# Mutating a nanobody against ribosomal protein uL6

The target is the bacterial large ribosomal subunit protein uL6.

Target sequence: MSKIGKKPINIPQEVEIKIHGNVLEFKGKNGSLRVEILPFIKAELKDNTLSFDVVNDSRQAKANWGTTRALAQNAIIGVKDGFSKILEIEGVGYKVSAEGNNLTFNIGFSHPVKFIPPEGIKISVEKNIIKVSGIDKALVGKTAAEIRSLKKPEPYKGKGIKYRGEIIRRKEGKKAAATAK

Starting nanobody, numbered sequentially along the chain: QVQLVESVGGLVQPGDSLRLSCAASGPSFRRYAFAWFRQVPGKEREFVSHINRGGFTDYADSVEGRFTISRDSAKRTVYLQMNTLAPEDTAAYYCAADSYGGFIIKDAPLYDSWGQGTLVTVSS

Here is the predicted structure of the unmutated complex.
């Protein structure tokens, strides 16, 4: 039996939570987010806490219990503090700029490539640094991964789009002969 | 891997309209972006229009205002409505798909999958 789903969640003063049937609505300074309560799970708001119980003892109910609590915890964090991912573009002649909330990449293709983020994502650019932020942790992660996929870092040259702090293992190239005739 | 099959093109007169469709089979239709390209013999494929997974569109200058791209996820089909056709629009038309669904891409080499092409002839 998962103990994660059983633990009540303390609700920060800055976050308001409402239950509408099988949907939780979270509201905070960064906006609102809805989380669907998974099957076989009931939610209760009491004494400034959010808790979840199972309606049966099945393995599906036990799995959904932990997942629903984790999604709720992430929603609280998201509407209160937000989530972000930082990307860095590397390469001679590679440029990125923001046009409102959209990105334009100049990275060696015949035309600039435009990225249009999904609703709920805010993007900013400073020099070669791209910040992807939002209240939905999964959406922020997916968006950042998609941007990175446009030009993944090469092992030999290091050009591309990487996460901040990502270690790119460079494969050692074949060494040139030490002697030339 | 998405497979693409274009509708039959046709021979039309200047000023006519024609609608092409592109049936997409395979997984994850909703994650792909789609485009139409065209090719006149002896020339490289030319960008015509693009629609990303979110429904944002872009067009080549030569067709903007006359052509409309659309997508229907329930039918897993992409359309190109071509209005006010001129002899200059005579070409083989290709449907293409790319896995960079959030992007707007005009470069043919970045597209993962291509249809067989269909001939549209506008009489002179």
């Amino acid at each position: 039996m998962s103990k994660i789903g059983k633990k009540p969640i303390n609700i920060p003063q800055e976050v308001e939570i409402k239950i509408h049937g099988n949907v939780l609505e979270f509201k905070g300074k960064n906006g609102s987010l809805r989380v669907e309560i998974l099957p076989f799970i009931k939610a209760e708001l009491k004494d400034n806490t959010l808790s979840f119980d199972v309606v049966n003892d099945s393995r599906q109910a036990k799995a959904n219990w932990g997942t629903t609590r984790a999604l709720a915890q992430n929603a609280i964090i998201g509407v209160k503090d937000g989530f972000s991912k930082i990307l860095e573009i590397e390469g001679v002649g590679y440029k990125v700029s923001a046009e409102g909330n959209n990105l334009t990449f100049n990275i060696g293709f015949s035309h600039p490539v435009k990225f249009i983020p999904p609703e709920g994502i805010k993007i900013s650019v400073e020099k070669n640094i791209i910040k992807v932020s939002g209240i939905d942790k999964a959406l922020v992660g997916k968006t950042a991964a998609e941007i990175r996929s446009l030009k993944k870092p090469e092992p030999y040259k290091g050009k591309g789009i990487k996460y901040r702090g990502e270690i790119i293992r460079r494969k050692e190239g074949k060494k040139a002969a030490a002697t030339a005739k | 891997q998405v497979q693409l099959v274009e509708s039959v093109g046709g021979l039309v007169q200047p000023g006519d309209s024609l609608r092409l469709s592109c049936a997409a089979s395979g997984p994850s239709f909703r994650r792909y972006a789609f485009a139409w390209f065209r090719q006149v013999p002896g020339k490289e494929r030319e960008f015509v229009s693009h629609i990303n997974r979110g429904g944002f569109t872009d067009y080549a200058d030569s067709v903007e205002g006359r052509f409309t791209i659309s997508r229907d996820s329930a039918k897993r089909t992409v359309y190109l409505q071509m209005n006010t056709l001129a002899p200059e629009d005579t070409a083989a038309y290709y449907c293409a798909a790319d896995s960079y669904g959030g992007f707007i891409i005009k470069d043919a080499p970045l597209y993962d999958s291509w249809g067989q092409g269909t001939l549209v002839t506008v009489s002179s």

All structures and changes in binding described here are computed, and none has been checked by experiment.

## 1. What do F103→L, D107→S and L110→I do together?

Result: These CDR3 mutations are predicted to impair binding severely.

In the starting nanobody, F103 nestles among the target's F105, V113, F115, E146 and L150. Binder D107 hydrogen-bonds to target S110 and H111, and binder L110 rests on target F109. The variant has no reliable placement, so the loss cannot be traced to one contact. The starting design remains the parent sequence.

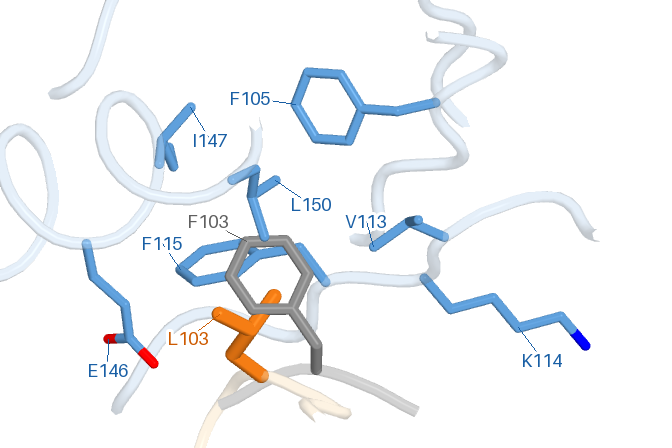
F103→L beside target F105, V113, F115 and L150, with the old side chain gray, the new one orange and target residues blue. These views use one predicted model apiece and draw its polar contacts as dashes; the text goes by what most predictions agree on, which may be fewer bonds.

## 2. How does G102→N affect binding?

Result: The modelled interaction gets stronger, and this variant becomes the parent sequence.

The CDR3 glycine uses its backbone to hydrogen-bond with target I116 and E146. Asparagine keeps those bonds, adds a side-chain hydrogen bond to E146, and packs against target F115 and E146. These additions apparently outweigh the loss of a salt bridge between binder R53 and target E146.

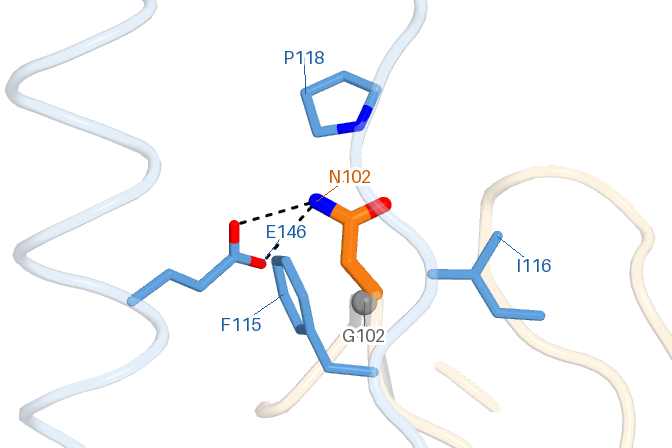
G102→N with target F115, I116, P118 and E146.

## 3. What happens with R53→E in CDR2?

Result: The charge reversal is expected to reduce affinity sharply and is not kept.

R53 has no steady target contact in the parent sequence, and the variant cannot be placed confidently, so contacts do not explain the drop. The earlier salt bridge does show that this position can reach target E146, which a glutamate might repel.

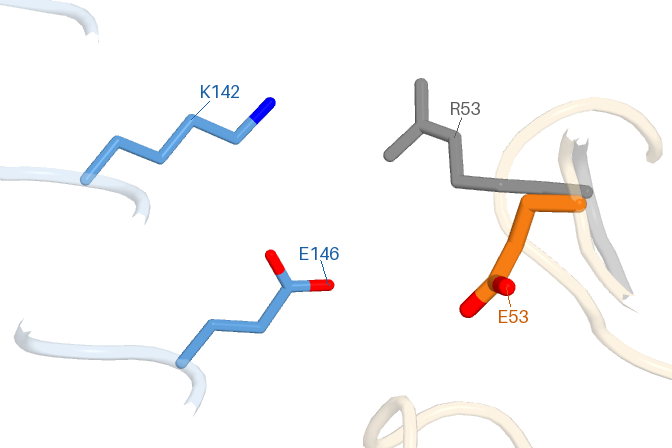
R53→E laid onto the earlier design's pose, with target K142 and E146.

## 4. How do Y100→S, N102→D and F103→L fare?

Result: This CDR3 combination is computed to be highly unfavorable, so the parent sequence stays.

Binder Y100 normally lies against target S149 and L150, while N102 and F103 both touch target F115 and E146. No dependable pose emerges for the variant. Removing both aromatic rings and putting a negative charge beside E146 could each contribute.

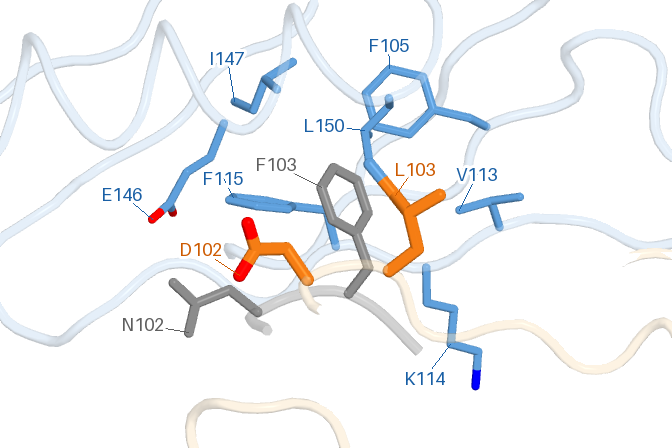
F103→L and N102→D with target residues including V113, F115, E146 and L150.

## 5. What does F103→Q do on its own?

Result: The variant underperforms badly in silico and is set aside.

In the parent sequence, the ring sits between the target's strand residues F105, V113 and F115 and its helix residues E146, I147 and L150. Glutamine yields no convincing complex, probably because a polar amide is a poor match for these mostly hydrophobic surroundings.

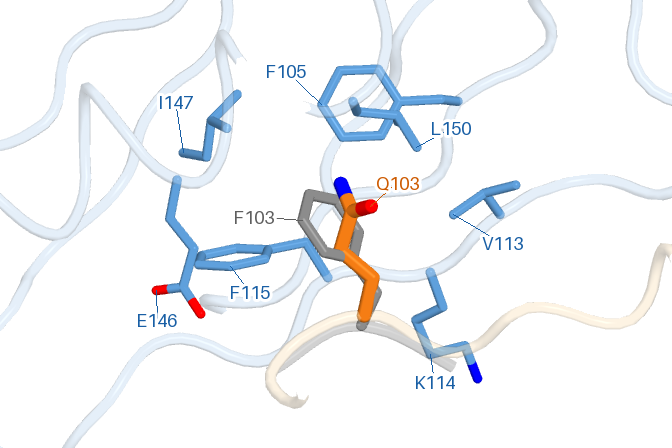
F103→Q laid onto the earlier design's pose, among target F105, V113, F115, I147 and L150.

## 6. And what about F103→L alone?

Result: Predicted binding is much weaker, and the parent sequence keeps its phenylalanine.

With leucine in place of the ring that spans the target's strands and helix, the nanobody has no well-defined pose. Hydrophobicity alone seems insufficient, and the ring's size and flat shape probably matter. This mutation could account for the losses in rounds 1 and 4, though its partners there may also be harmful.

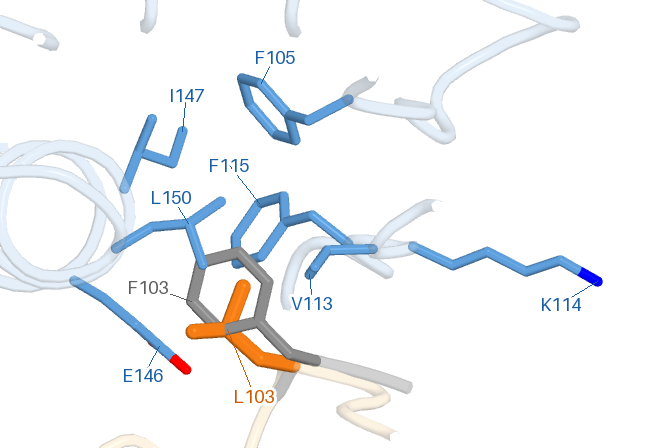
F103→L with target F105, V113, F115, I147 and L150.

## 7. What comes of F56→N, D98→T and K106→E?

Result: The trio is predicted to improve binding, and all three mutations join G102→N in the parent sequence.

Binder position 56, in CDR2, still touches target I116. In CDR3, position 106 still lies against target H111 despite its reversed charge, and position 98 has no steady target contact before or after. Binder Y100 gains a hydrogen bond to the backbone of target S149, perhaps through a small shift of the loop. No single mutation can be credited.

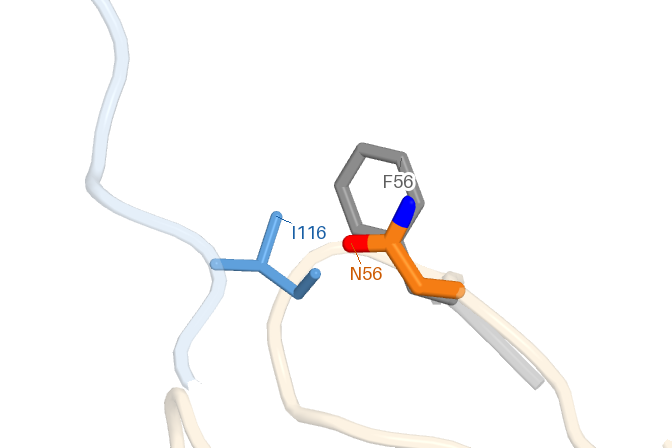
F56→N beside target I116.

## 8. How does the interface respond to N102→A?

Result: The modelled interaction gets far weaker, so asparagine stays.

Alanine still touches target F115 but loses the hydrogen bonds to I116 and E146, including those made by its backbone. Binder Y100 also stops packing against target S149. Binder R53 regains its salt bridge with E146 and binder D107 reaches target F109, without making up the difference. The loop seems to sit differently with alanine here.

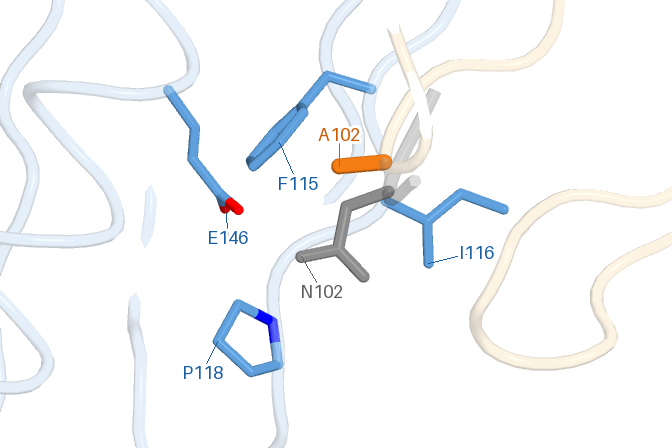
N102→A with target F115, I116, P118 and E146.

## 9. What is the effect of Y32→S, N56→Y and N102→G?

Result: Expected affinity is about the same, and the parent sequence is unchanged.

Binder position 32, in CDR1, makes no steady target contact either way, and Y56 touches target I116 as asparagine does. G102 gives up the side-chain contacts but keeps the backbone bonds to target I116 and E146, while binder R53 pairs with E146 again. Since asparagine outperforms glycine in silico in round 2, the other sequence differences may compensate here.

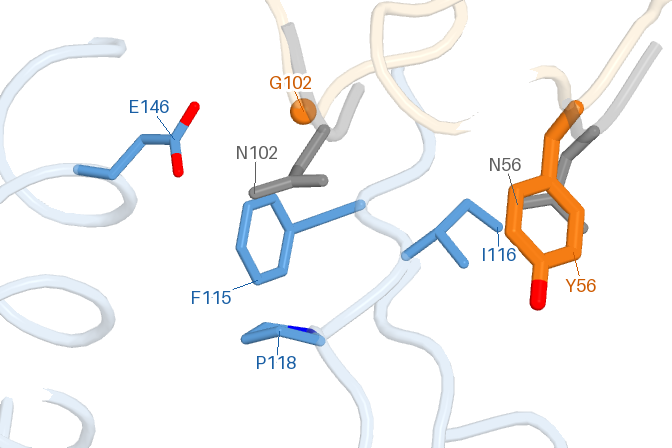
N102→G and N56→Y with target F115, I116, P118 and E146.

## 10. Where do G101→R, F103→V and D107→S lead?

Result: A large drop in affinity is expected, and these CDR3 mutations are discarded.

Binder G101 only grazes target E146, whereas F103 packs extensively and D107 bonds to the target loop at S110 and H111. The variant has no trustworthy pose. Arginine could in principle pair with E146, but any benefit may be swamped by its bulk or by the shorter side chains at 103 and 107.

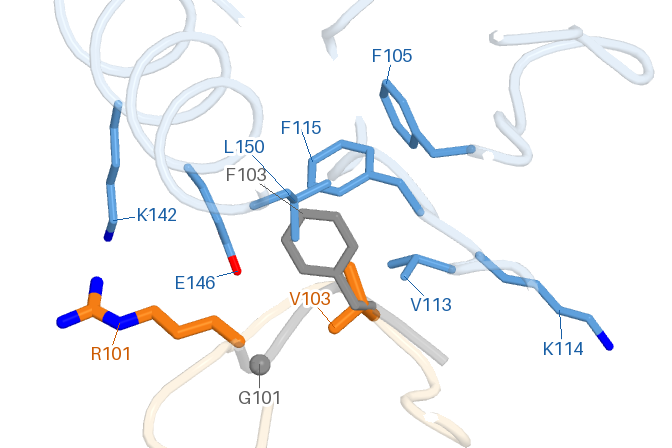
F103→V and G101→R with target residues including F115, K142, E146 and L150.

## 11. What do N56→I, G101→V and F103→G change?

Result: Together they are computed to be strongly unfavorable, and none is kept.

The parent sequence touches target I116 through N56, and V113, F115, E146 and L150 through F103. The variant's placement is uncertain. Deleting the ring is the likeliest cause, given rounds 5 and 6, although a branched valine at 101 could also strain the loop.

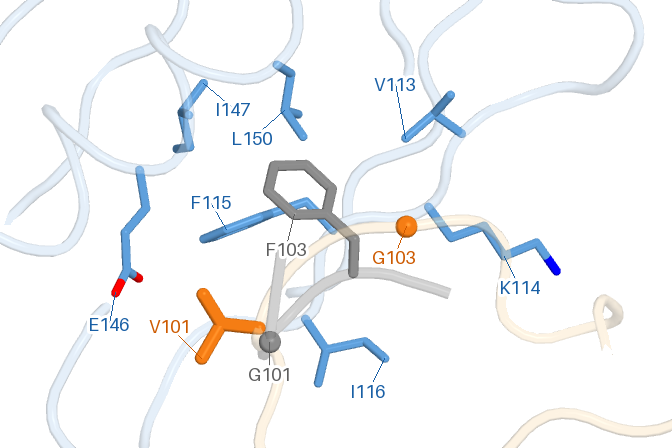
F103→G and G101→V with target residues including V113, F115, I116 and E146.

## 12. How do F103→M, I104→D and L110→M compare with the parent sequence?

Result: This variant underperforms by a wide margin in silico and is dropped.

Binder I104 forms a backbone hydrogen bond with target K114 and packs against K114 and I116. Aspartate might attract the lysine, but it offers little nonpolar surface and tends to disfavor strand geometry. The methionines also replace the F103 ring and the leucine touching target F109. With no reliable pose, these effects cannot be separated.

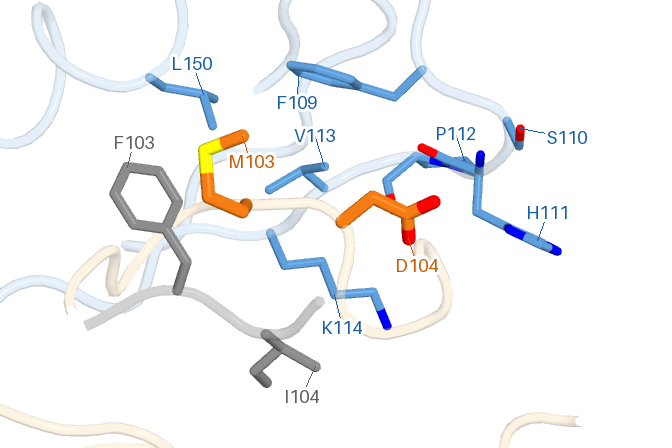
F103→M and I104→D laid onto the earlier design's pose, with target residues including H111, V113, K114 and L150.

## 13. What follows from N56→H, I104→V and D107→M?

Result: The set is predicted to impair binding, so the parent sequence stands.

H56 still touches target I116, and V104 preserves isoleucine's backbone bond and packing partners. M107 leans on target F109 and H111 but loses aspartate's hydrogen bonds to the S110 and H111 backbone and the H111 side chain. That polar network is the most visible loss, though D107→M is not tested alone.

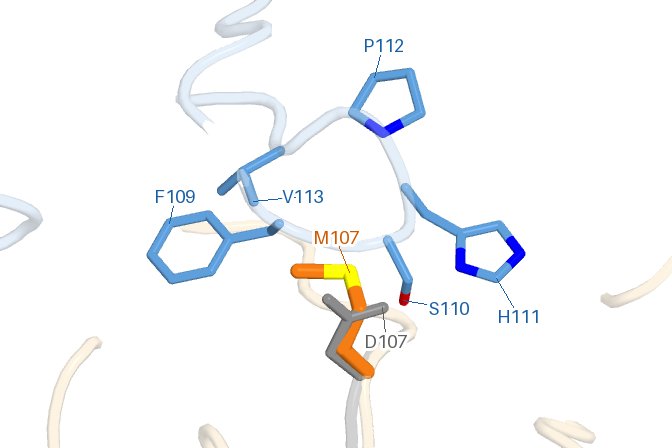
D107→M with target F109, S110, H111, P112 and V113.

## 14. What happens with N102→P, I104→L and L110→I?

Result: The modelled interaction weakens greatly, and the mutations are left behind.

In the parent sequence, N102 and I104 bond backbone to backbone with target I116 and K114, and L110 touches target F109. The variant settles into no clear pose. Proline lacks an amide hydrogen and restricts the backbone, so it may disrupt this pairing, while altered branching at 104 and 110 could add to the cost.

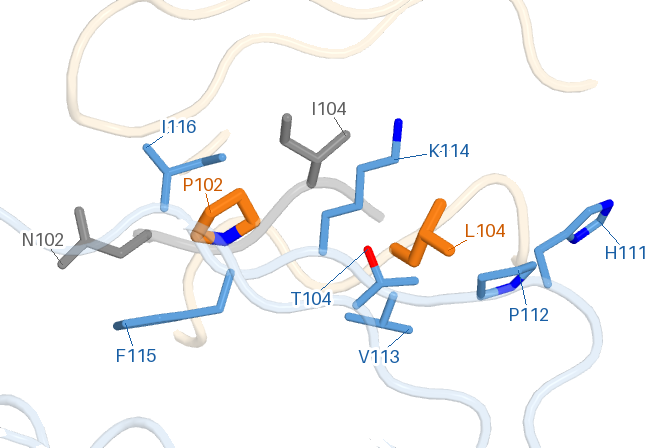
N102→P and I104→L laid onto the earlier design's pose, with target residues including V113, K114, F115 and I116.

## 15. What does I105→W do in CDR3?

Result: Tryptophan is expected to reduce affinity substantially, and isoleucine is retained.

Binder I105 only brushes target V113. Tryptophan packs against both V113 and L150, but binder Y100 loses its own contact with L150. The large ring seems to compete for a surface already in use, so more contact at one position can mean a poorer fit overall.

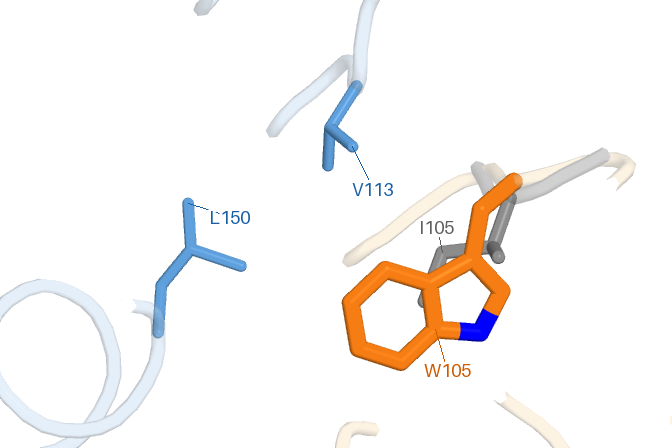
I105→W with target V113 and L150.

## 16. How does N102→S fare?

Result: Predicted binding is essentially unchanged, and the parent sequence keeps N102.

Serine retains the backbone bonds to target I116 and E146, the contact with F115 and a side-chain hydrogen bond to E146. Only the packing against E146 is lost. Because serine differs from alanine by just a hydroxyl, comparison with round 8 suggests that this polar group helps seat the loop.

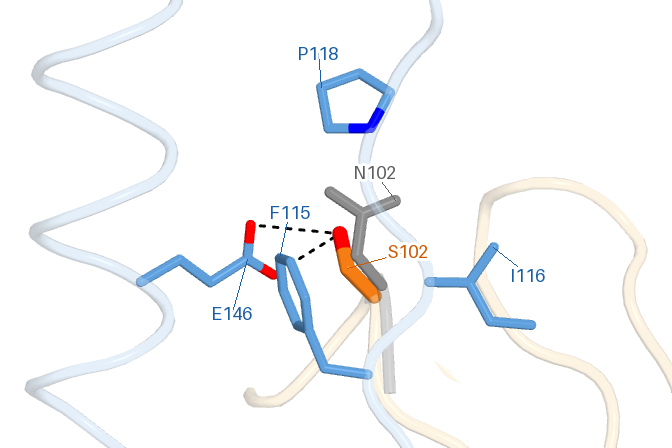
N102→S with target F115, I116, P118 and E146.

## 17. What does N56→Y do by itself?

Result: The mutation is computed to be roughly neutral and is not adopted.

Tyrosine rests against target I116, just as asparagine does. A small amide and a large ring serve about equally, which suggests that this CDR2 contact makes few demands on the side chain.

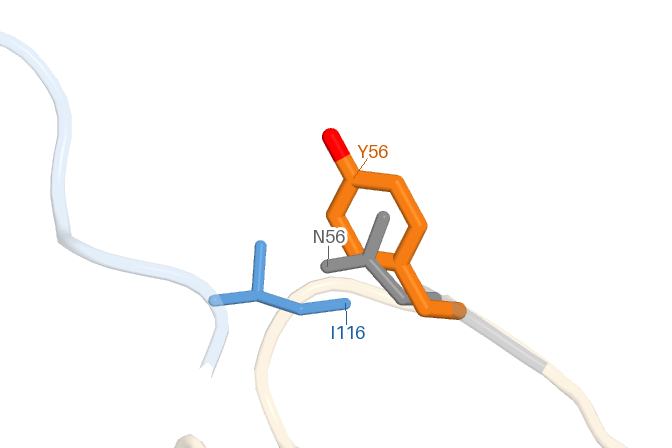
N56→Y beside target I116.

## 18. What is the effect of F103→E?

Result: Glutamate is predicted to impair binding heavily, leaving the parent sequence as it is.

The ring packs against target V113, F115, E146 and L150, whereas the variant cannot be positioned with confidence. Burying a charge among hydrophobic residues is probably costly, especially beside the negative E146.

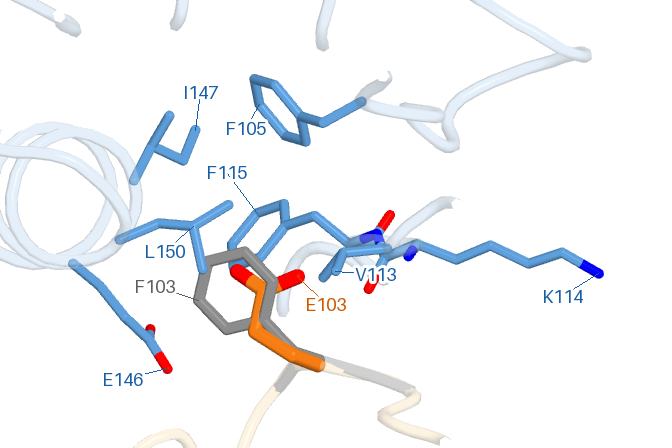
F103→E laid onto the earlier design's pose, with target residues including V113, F115, E146 and L150.

## The best design and what uL6 wants from a binder

The best design carries F56→N, D98→T, G102→N and K106→E. It far outperforms the starting nanobody in silico, and its interface is predicted with moderate confidence.

Final sequence: QVQLVESVGGLVQPGDSLRLSCAASGPSFRRYAFAWFRQVPGKEREFVSHINRGGNTDYADSVEGRFTISRDSAKRTVYLQMNTLAPEDTAAYYCAATSYGNFIIEDAPLYDSWGQGTLVTVSS

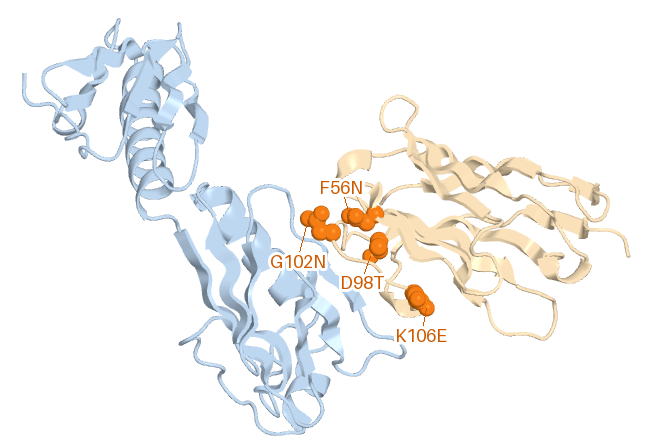
The final complex, with the target pale blue, the binder pale orange and side chains that differ from the start as orange spheres.

The predictions favor a CDR3 that pairs with the target strand at K114 and I116 and sets a phenylalanine, binder F103, between that strand and the helix bearing E146 and L150. At binder position 102 they favor a small polar residue, asparagine or serine, that hydrogen-bonds to target E146. Glycine also preserves the backbone bonds, perhaps through its flexibility.

Around this core, the favored design has Y100 against the target helix, hydrophobic I104 along the strand, D107 hydrogen-bonding to the target loop and L110 on target F109. Evidence for these is less direct, because they change only in combinations. Binder position 56 appears permissive, and 106 touches target H111 with either charge.

The predictions argue against replacing F103, even with leucine, and against alanine at 102, tryptophan at 105 or glutamate at 53. Proline or aspartate at 102 and the loss of D107 also look risky, though they appear only alongside other mutations.